The target is a carrier domain-containing protein from Tsuneonella, possibly just one domain of it.

Target sequence: MLESVGLGGDGDEAIAIENAFARFGVDVPIEDAPKWVTVGDVWSSLCRIVPRAPDQPDAFLRFCTALACESSVDPRLVDQDSRLLV

Starting nanobody, numbered sequentially rather than by an antibody scheme: DVQLVESGGGLVQAGGSLRLSCAASGFNSSNYFSYWGRQAPGKGREWVSGITPRGGSTAYASSVKGRFTISRDNAKNTLYLQMNNLKPEDTALYYCVKLGFLFGGPEPPEPGIAYWGQGTQVTVSS

Predicted structure:
């Protein structure tokens, strides 16, 4: 059970996740979200829905770019172990 | 103070309908993933339905798909669950959850927020 996952953000982080999935042409698998802790968790959810996503050029970077669009994080520095919470 | 208050539960005969509400106060819940969960006597918690912040994506547990509809009214800061064709196995305490994420922000002293309501009882008699 999640105790806490982020209150002090800009309010756009969940929306950024929505947009990231939309870049791959799919809706957020909202049933997975309570289990997400790391960027890799979210990426794995995408790859379950879009199995060929890892085969697209720069796919992970494009995904991380969308996730970080409302933050100052350089998406090139993000990896699958990066936490959704700072 | 942050509160989530569920209402609309009650006793209903099988085949009937109920509409649950979850009113949020003390924060704007429009930027949160929103869920309904339930817990039947002697069982663990079960995810029922979820909706994205803007309502563009919804999902349902297979046991309720086609019978339950999640919706939200961001102007009223309220989440809804319309439950149709209720069955005795739908008997449970129903609660709402708000889940937010923080990505790439400052090092938080307190990561993430999941707010939980206390629940509203739904009892379906055969």
């Amino acid at each position: 059970m999640l105790e806490s996952v982020g209150l002090g953000g800009d309010g756009d982080e969940a929306i950024a996740i929505e947009n990231a999935f939309a870049r791959f042409g799919v809706d957020v698998p909202i049933e997975d979200a309570p289990k997400w802790v790391t960027v890799g968790d979210v990426w794995s959810s995408l790859c379950r829905i879009v199995p060929r996503a890892p085969d697209q050029p720069d796919a992970f970077l494009r995904f991380c770019t969308a996730l970080a669009c409302e933050s100052s994080v350089d998406p090139r520095l993000v990896d699958q172990d990066s936490r959704l919470l700072v | 103070d942050v509160q989530l208050v569920e209402s609309g539960g009650g006793l209903v005969q099988a085949g009937g309908s109920l509409r649950l509400s979850c009113a949020a106060s003390g924060f704007n819940s429009s930027n949160y993933f929103s869920y309904w969960g339930r817990q039947a006597p002697g069982k663990g918690r079960e995810w029922v339905s979820g909706i994205t912040p803007r309502g563009g994506s919804t999902a349902y547990a297979s046991s309720v798909k086609g019978r339950f509809t999640i919706s939200r009214d961001n102007a009223k800061n309220t989440l809804y669950l319309q439950m149709n064709n209720l069955k005795p196995e739908d008997t449970a305490l129903y609660y709402c959850v708000k889940l937010g994420f923080l990505f790439g922000g400052p090092e938080p002293p307190e990561p993430g927020i999941a707010y939980w309501g206390q629940g509203t009882q739904v009892t379906v008699s055969s």

All structures and binding outcomes here are computer predictions, not measurements.

## Candidate 1

Q: The template, meaning the best design so far, is initially the starting nanobody. What does F33E in its CDR1 do?

A: Computed binding goes down, so the template stays. F33 rests against target A14, I17, V28, I30, A33 and W36, while the mutant has no reliable pose. This nonpolar patch probably suits an aromatic ring better than a buried charge.

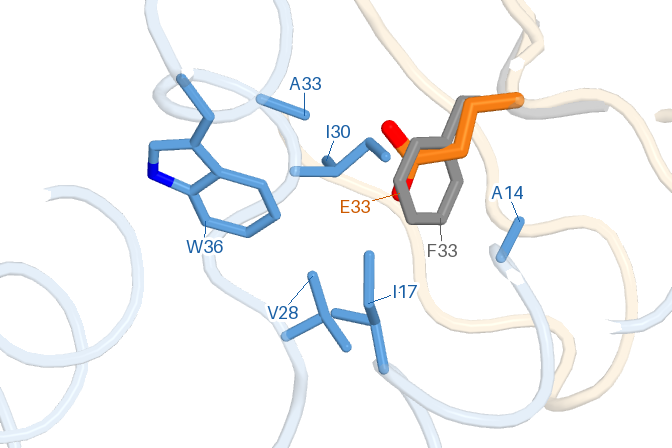
F33E overlaid on the earlier pose near target I17, I30 and W36, with the old side chain gray, the new one orange and target residues blue. In every panel, a dashed line is a polar contact in that particular model; the text follows the consensus of the predictions, so the two can differ.

## Candidate 2

Q: What about N31A in CDR1 with G50R and S57T in CDR2?

A: The combination is computed to be unfavorable and is dropped. In the template, N31 meets target G11 and I15, G50 grazes target I30, and S57 touches target D27 and hydrogen-bonds to the backbone of target V28. Arginine may crowd position 50, but the pose is uncertain and no mutation is isolated.

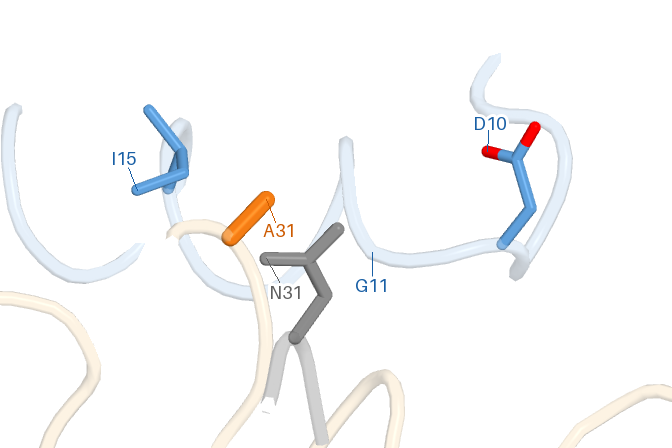
N31A beside target D10, G11 and I15.

## Candidate 3

Q: How do G56D in CDR2 and L99T in CDR3 fare?

A: Computed binding goes down, and neither is kept. G56 lies near target E18 and D27, which could repel an aspartate. L99 covers target L2, A33 and P34, where threonine offers less nonpolar surface. With no dependable pose, either could be responsible.

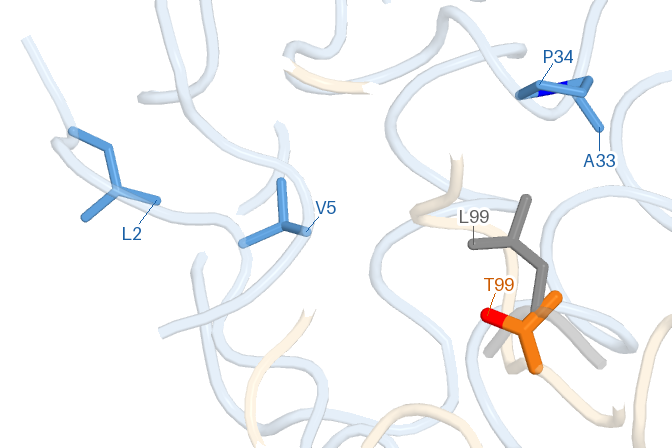
L99T with target L2, V5, A33 and P34.

## Candidate 4

Q: Does G112Y in CDR3 make a difference?

A: Computed binding is about unchanged, and the template stands. G112 forms a backbone hydrogen bond with target G6, whereas tyrosine only brushes target V86. Binder A59 gains contact with target I30, perhaps offsetting the loss.

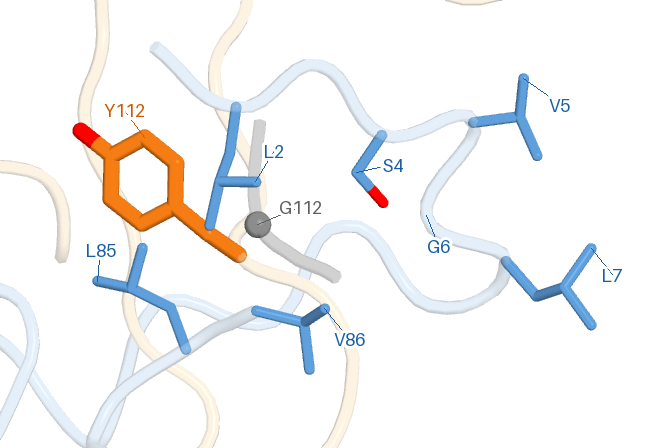
G112Y with target residues including G6 and V86.

## Candidate 5

Q: What follows from R54T in CDR2 with P109R in CDR3?

A: Computed binding goes up, making this the template. R54 leans on target I15, whereas T54 hydrogen-bonds to target E18 through both backbone and side chain. Position 109 has no steady contact either way. The pose shifts: binder T52 gains target V28 and binder S57 gains target I30, while binder F33 loses target I17 and I30. A short hydroxyl side chain plausibly suits the carboxylate of E18, though the mutations are not tested separately.

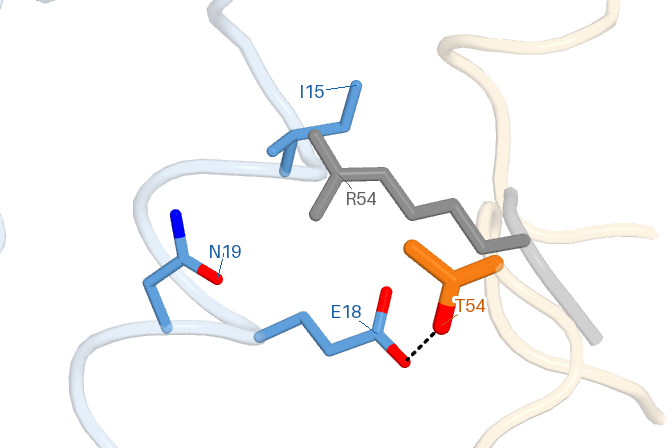
R54T near target I15, E18 and N19.

## Candidate 6

Q: What happens with F103L and E110L in CDR3?

A: The pair is computed to be roughly neutral and is not adopted. F103 now lies against target L7, G8 and E13; leucine keeps E13 and trades the others for target L67 and A68. Position 110 skims target L85 as glutamate, and target R83 to L85 as leucine, without settling firmly.

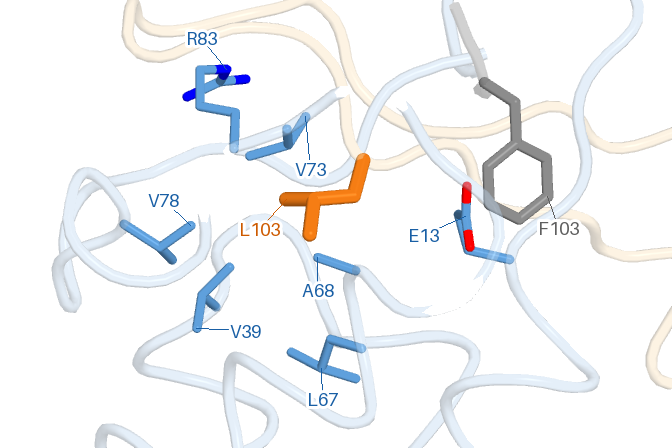
F103L near target E13, L67 and A68, with the old binder overlaid on the new pose.

## Candidate 7

Q: How does CDR2 respond to S57M and A59K?

A: Computed binding goes down, leaving the template in place. S57 touches target D27 and I30 and hydrogen-bonds to the backbone of target V28, while A59 grazes target I30 and E31. Methionine lacks serine's hydroxyl, and both replacements may be too long, but no reliable pose emerges to confirm this.

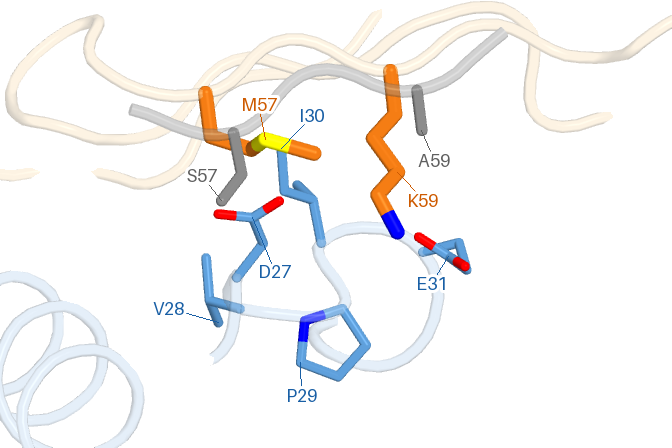
S57M and A59K along target D27 to E31.

## Candidate 8

Q: And S57D by itself?

A: It is computed to be unfavorable and is discarded, again without a trustworthy pose. Aspartate would bring negative charge next to target D27 and cannot donate a side-chain hydrogen bond to the backbone of target V28. Together with the threonine and methionine candidates, this suggests that serine's small size and hydroxyl suit the spot.

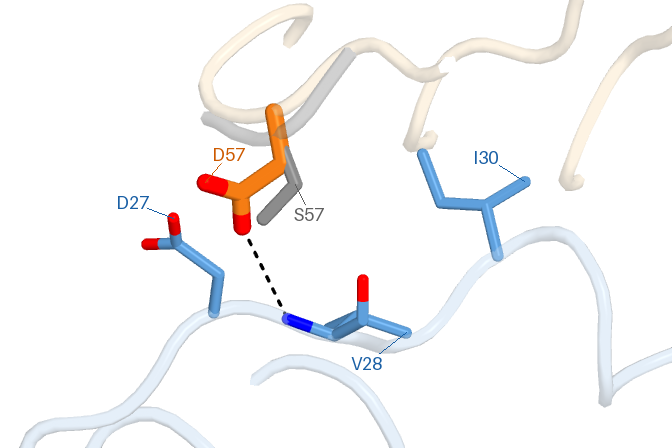
S57D beside target D27, V28 and I30.

## Candidate 9

Q: What comes of G50E and G56Y in CDR2, plus L102N and P111S in CDR3?

A: Computed binding goes down sharply, and all are rejected. The original residues make only glancing contacts: G50 with target I30, G56 with target E18 and D27, L102 with target E13 and L84 to V86, and P111 with target W36 and L85. Replacing the glycines may crowd or distort CDR2, but the uncertain pose leaves the cause open.

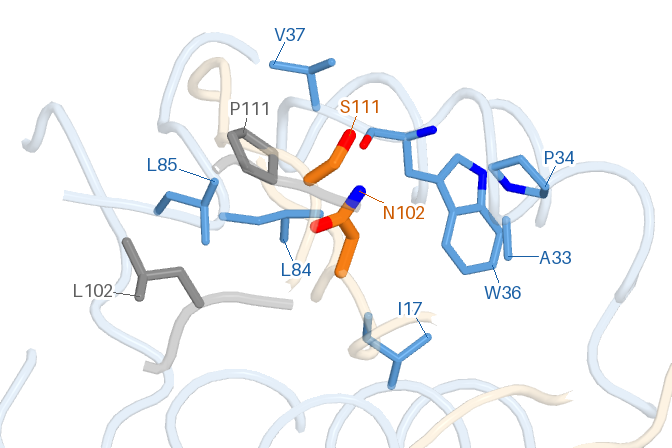
L102N and P111S overlaid on the earlier pose, near target W36, L84 and L85.

## Candidate 10

Q: What if L102R accompanies F103L in CDR3?

A: Computed binding holds about level, so the template stays. Position 102 goes from light contact to backbone hydrogen bonds with target L84 and L85. L103 gives up target L7 and G8, meets target A68 and V73, and bonds to target E13 through its backbone. Binder G104 also pairs with the backbone of target R83. The added bonds bring no clear benefit, and the contacts do not show why.

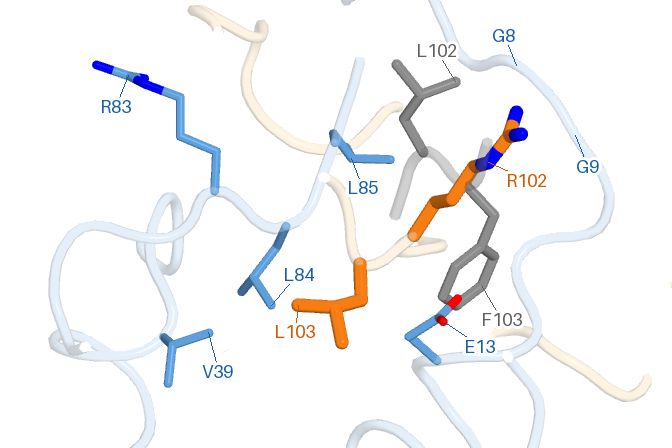
F103L and L102R near target E13, L84 and L85, with the old binder overlaid on the new pose.

## Candidate 11

Q: How does CDR3 take L102R, E107G, E110L and P111G together?

A: This set is computed to be favorable and becomes the template. Where E110 only skims target L85, L110 nestles against target T38, V39 and L84 and forms backbone hydrogen bonds with target R83 and L84. Positions 102 and 111 still touch lightly, and 107 has no steady contact. Elsewhere, binder N31 gains a hydrogen bond to target D12, and binder S57 loses its bond to target V28.

E110L and L102R each appeared earlier in neutral pairs. The glycines may let the loop seat the leucine, but the credit belongs to the group.

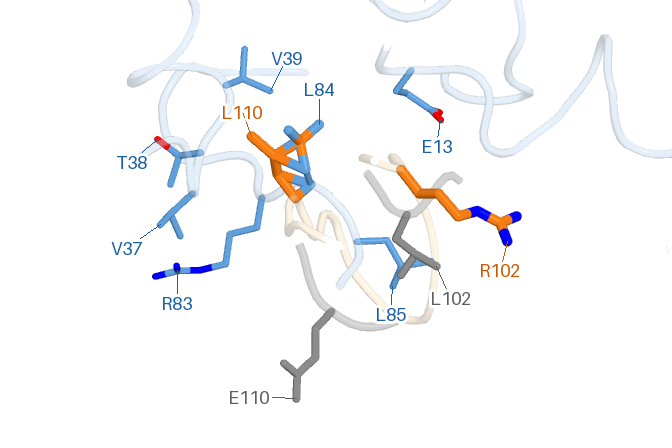
E110L and L102R near target T38, V39 and L84, with the old binder overlaid on the new pose.

## Candidate 12

Q: What is the effect of G104A in CDR3?

A: Computed binding hardly moves, and glycine is retained. The added methyl firms up a faint contact with target L85, apparently too small a gain to matter.

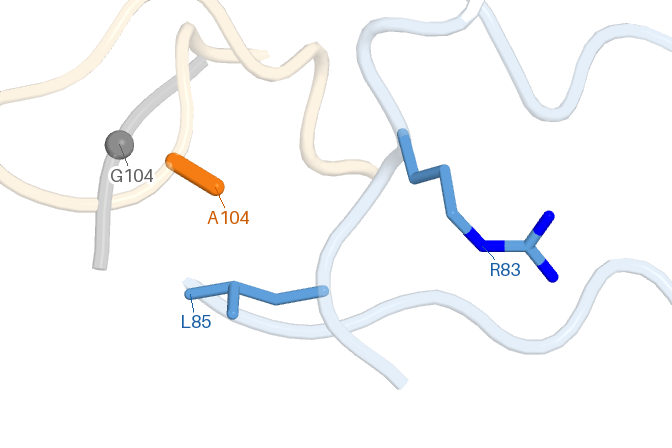
G104A beside target R83 and L85.

## Candidate 13

Q: Does N31Y in CDR1 change anything?

A: It is computed to be about neutral and is left out. Tyrosine keeps asparagine's contact with target I15 but exchanges the hydrogen bond to target D12 for contact with target G9 and G11. Binder Y115 also reaches target S4. The gains and the loss may cancel.

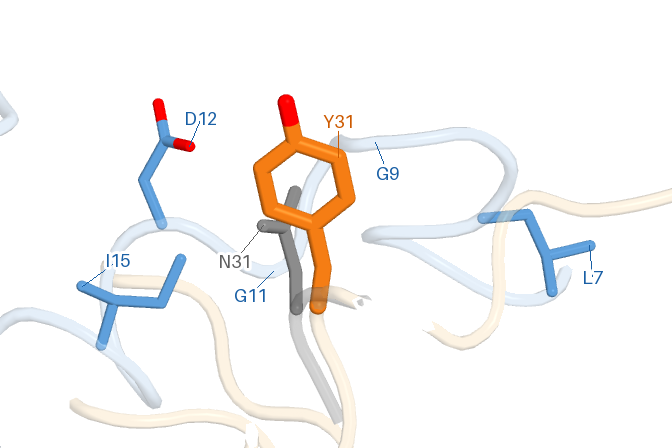
N31Y with target G9, G11, D12 and I15.

## Candidate 14

Q: What does T52S do in CDR2?

A: Computed binding goes up, and the mutation joins the template. Serine keeps threonine's hydrogen bond to target E18 but no longer presses against it or target I30. Binder F33 regains target I30, binder A59 meets target E31, and binder G112 bonds to the backbone of target V86. Binder N31, S57 and R109 lose contacts with target D12, D27 and R83, respectively. Removing the methyl may give F33 room while preserving the useful hydroxyl.

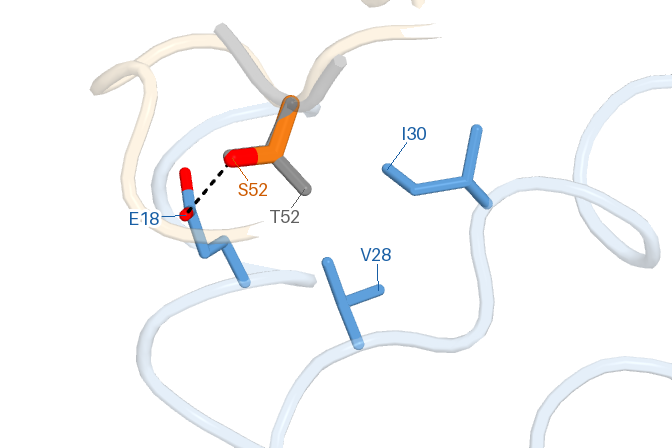
T52S near target E18, V28 and I30.

## Candidate 15

Q: How does G50P in CDR2 fare?

A: It is computed to be strongly unfavorable and is dropped. Proline contacts target I30 more fully than glycine does, but binder Y35 loses both its packing and its hydrogen bond there, and binder W47 loses target E31. A side chain at 50 probably displaces these neighbors, which would also fit the arginine and glutamate candidates.

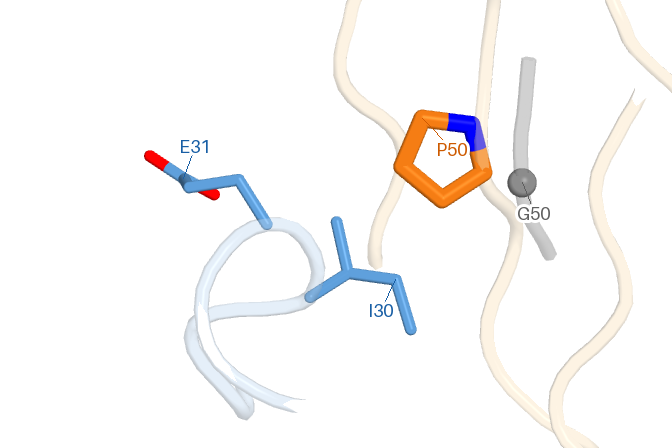
G50P beside target I30 and E31.

## Candidate 16

Q: What about N28V in CDR1 with F101L in CDR3?

A: Computed binding goes down, so the template stays. Position 28 has no steady contact before or after. F101 spans target A14, I17, A33, W36 and L84, with backbone hydrogen bonds to target D12 and E13; leucine retains only I17 and W36. New contacts from binder residues 103 to 105 evidently do not compensate. Losing the ring is the likelier cause, though it is not isolated.

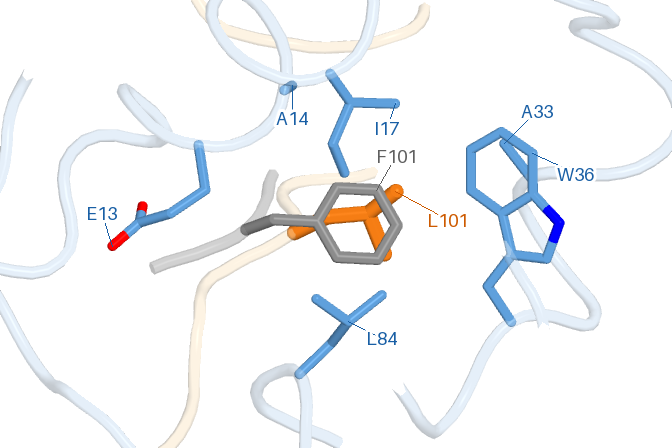
F101L among target residues including A14, I17 and W36.

## Candidate 17

Q: What results from F103N, G112I and A114E in CDR3?

A: The trio is computed to be favorable and is carried forward. N103 gives up phenylalanine's packing against target E13, A68 and V73, keeping only light contacts. I112 loses glycine's backbone bonds to target L85 and V86, and position 114 still just grazes target L2. Meanwhile, binder P108 pairs with the backbone of target V39, binder L110 reaches target W36, and binder Y32 meets target D10. The benefit may come from the loop reseating, since the mutated residues' own contacts do not explain it.

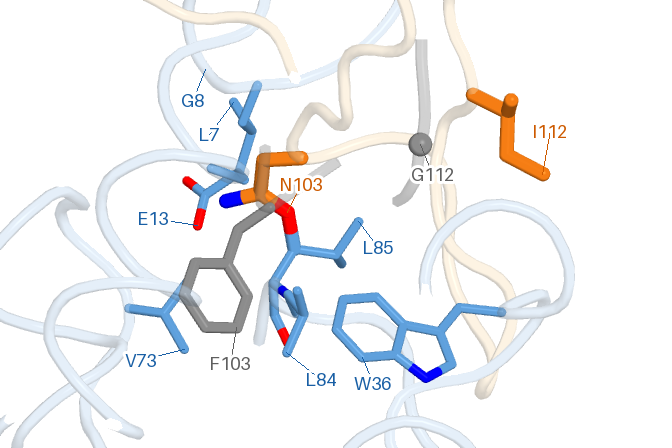
F103N and G112I with target residues including E13, W36, V73 and L85.

## The resulting design

Candidate 17 is the best overall, with computed binding far above the start and a moderately confident interface. It carries T52S, R54T, L102R, F103N, E107G, P109R, E110L, P111G, G112I and A114E.

Final sequence: DVQLVESGGGLVQAGGSLRLSCAASGFNSSNYFSYWGRQAPGKGREWVSGISPTGGSTAYASSVKGRFTISRDNAKNTLYLQMNNLKPEDTALYYCVKLGFRNGGPGPRLGIIEYWGQGTQVTVSS

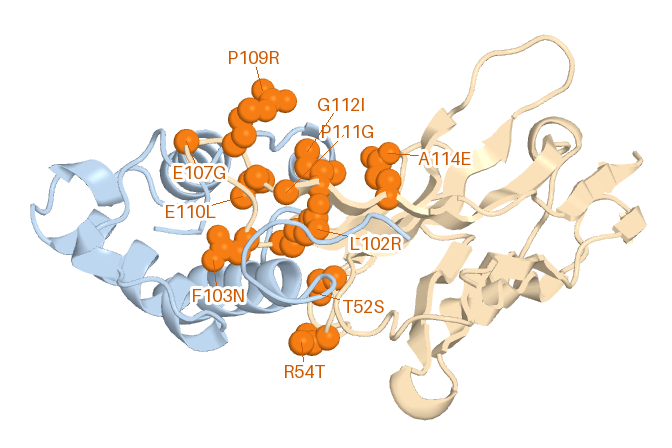
The final complex, with the target pale blue, the binder pale orange and side chains that differ from the start as orange spheres.

## What this target wants

The predictions favor aromatic rings at binder 33 and 101, covering the nonpolar surface around target A14 and W36. Binder Y35, W47 and L99 extend that coverage along target I30 to P34, with Y35 also bonding to the target backbone. Small hydroxyl side chains at binder 52 and 54 suit target E18. In CDR3, the favored arrangement sets binder L110 against target W36 to T38, with backbone hydrogen bonds to target V37 and V39, while binder 31, 103, 104 and 112 tolerate some variation.

The predictions also favor keeping glycine at binder 50 and serine at 57. They argue against acidic residues at 33 or 57 and, less directly, against smaller side chains at 99 or 101 or replacing G56. Added contacts are not enough by themselves, particularly when they come at the expense of binder Y35 and W47.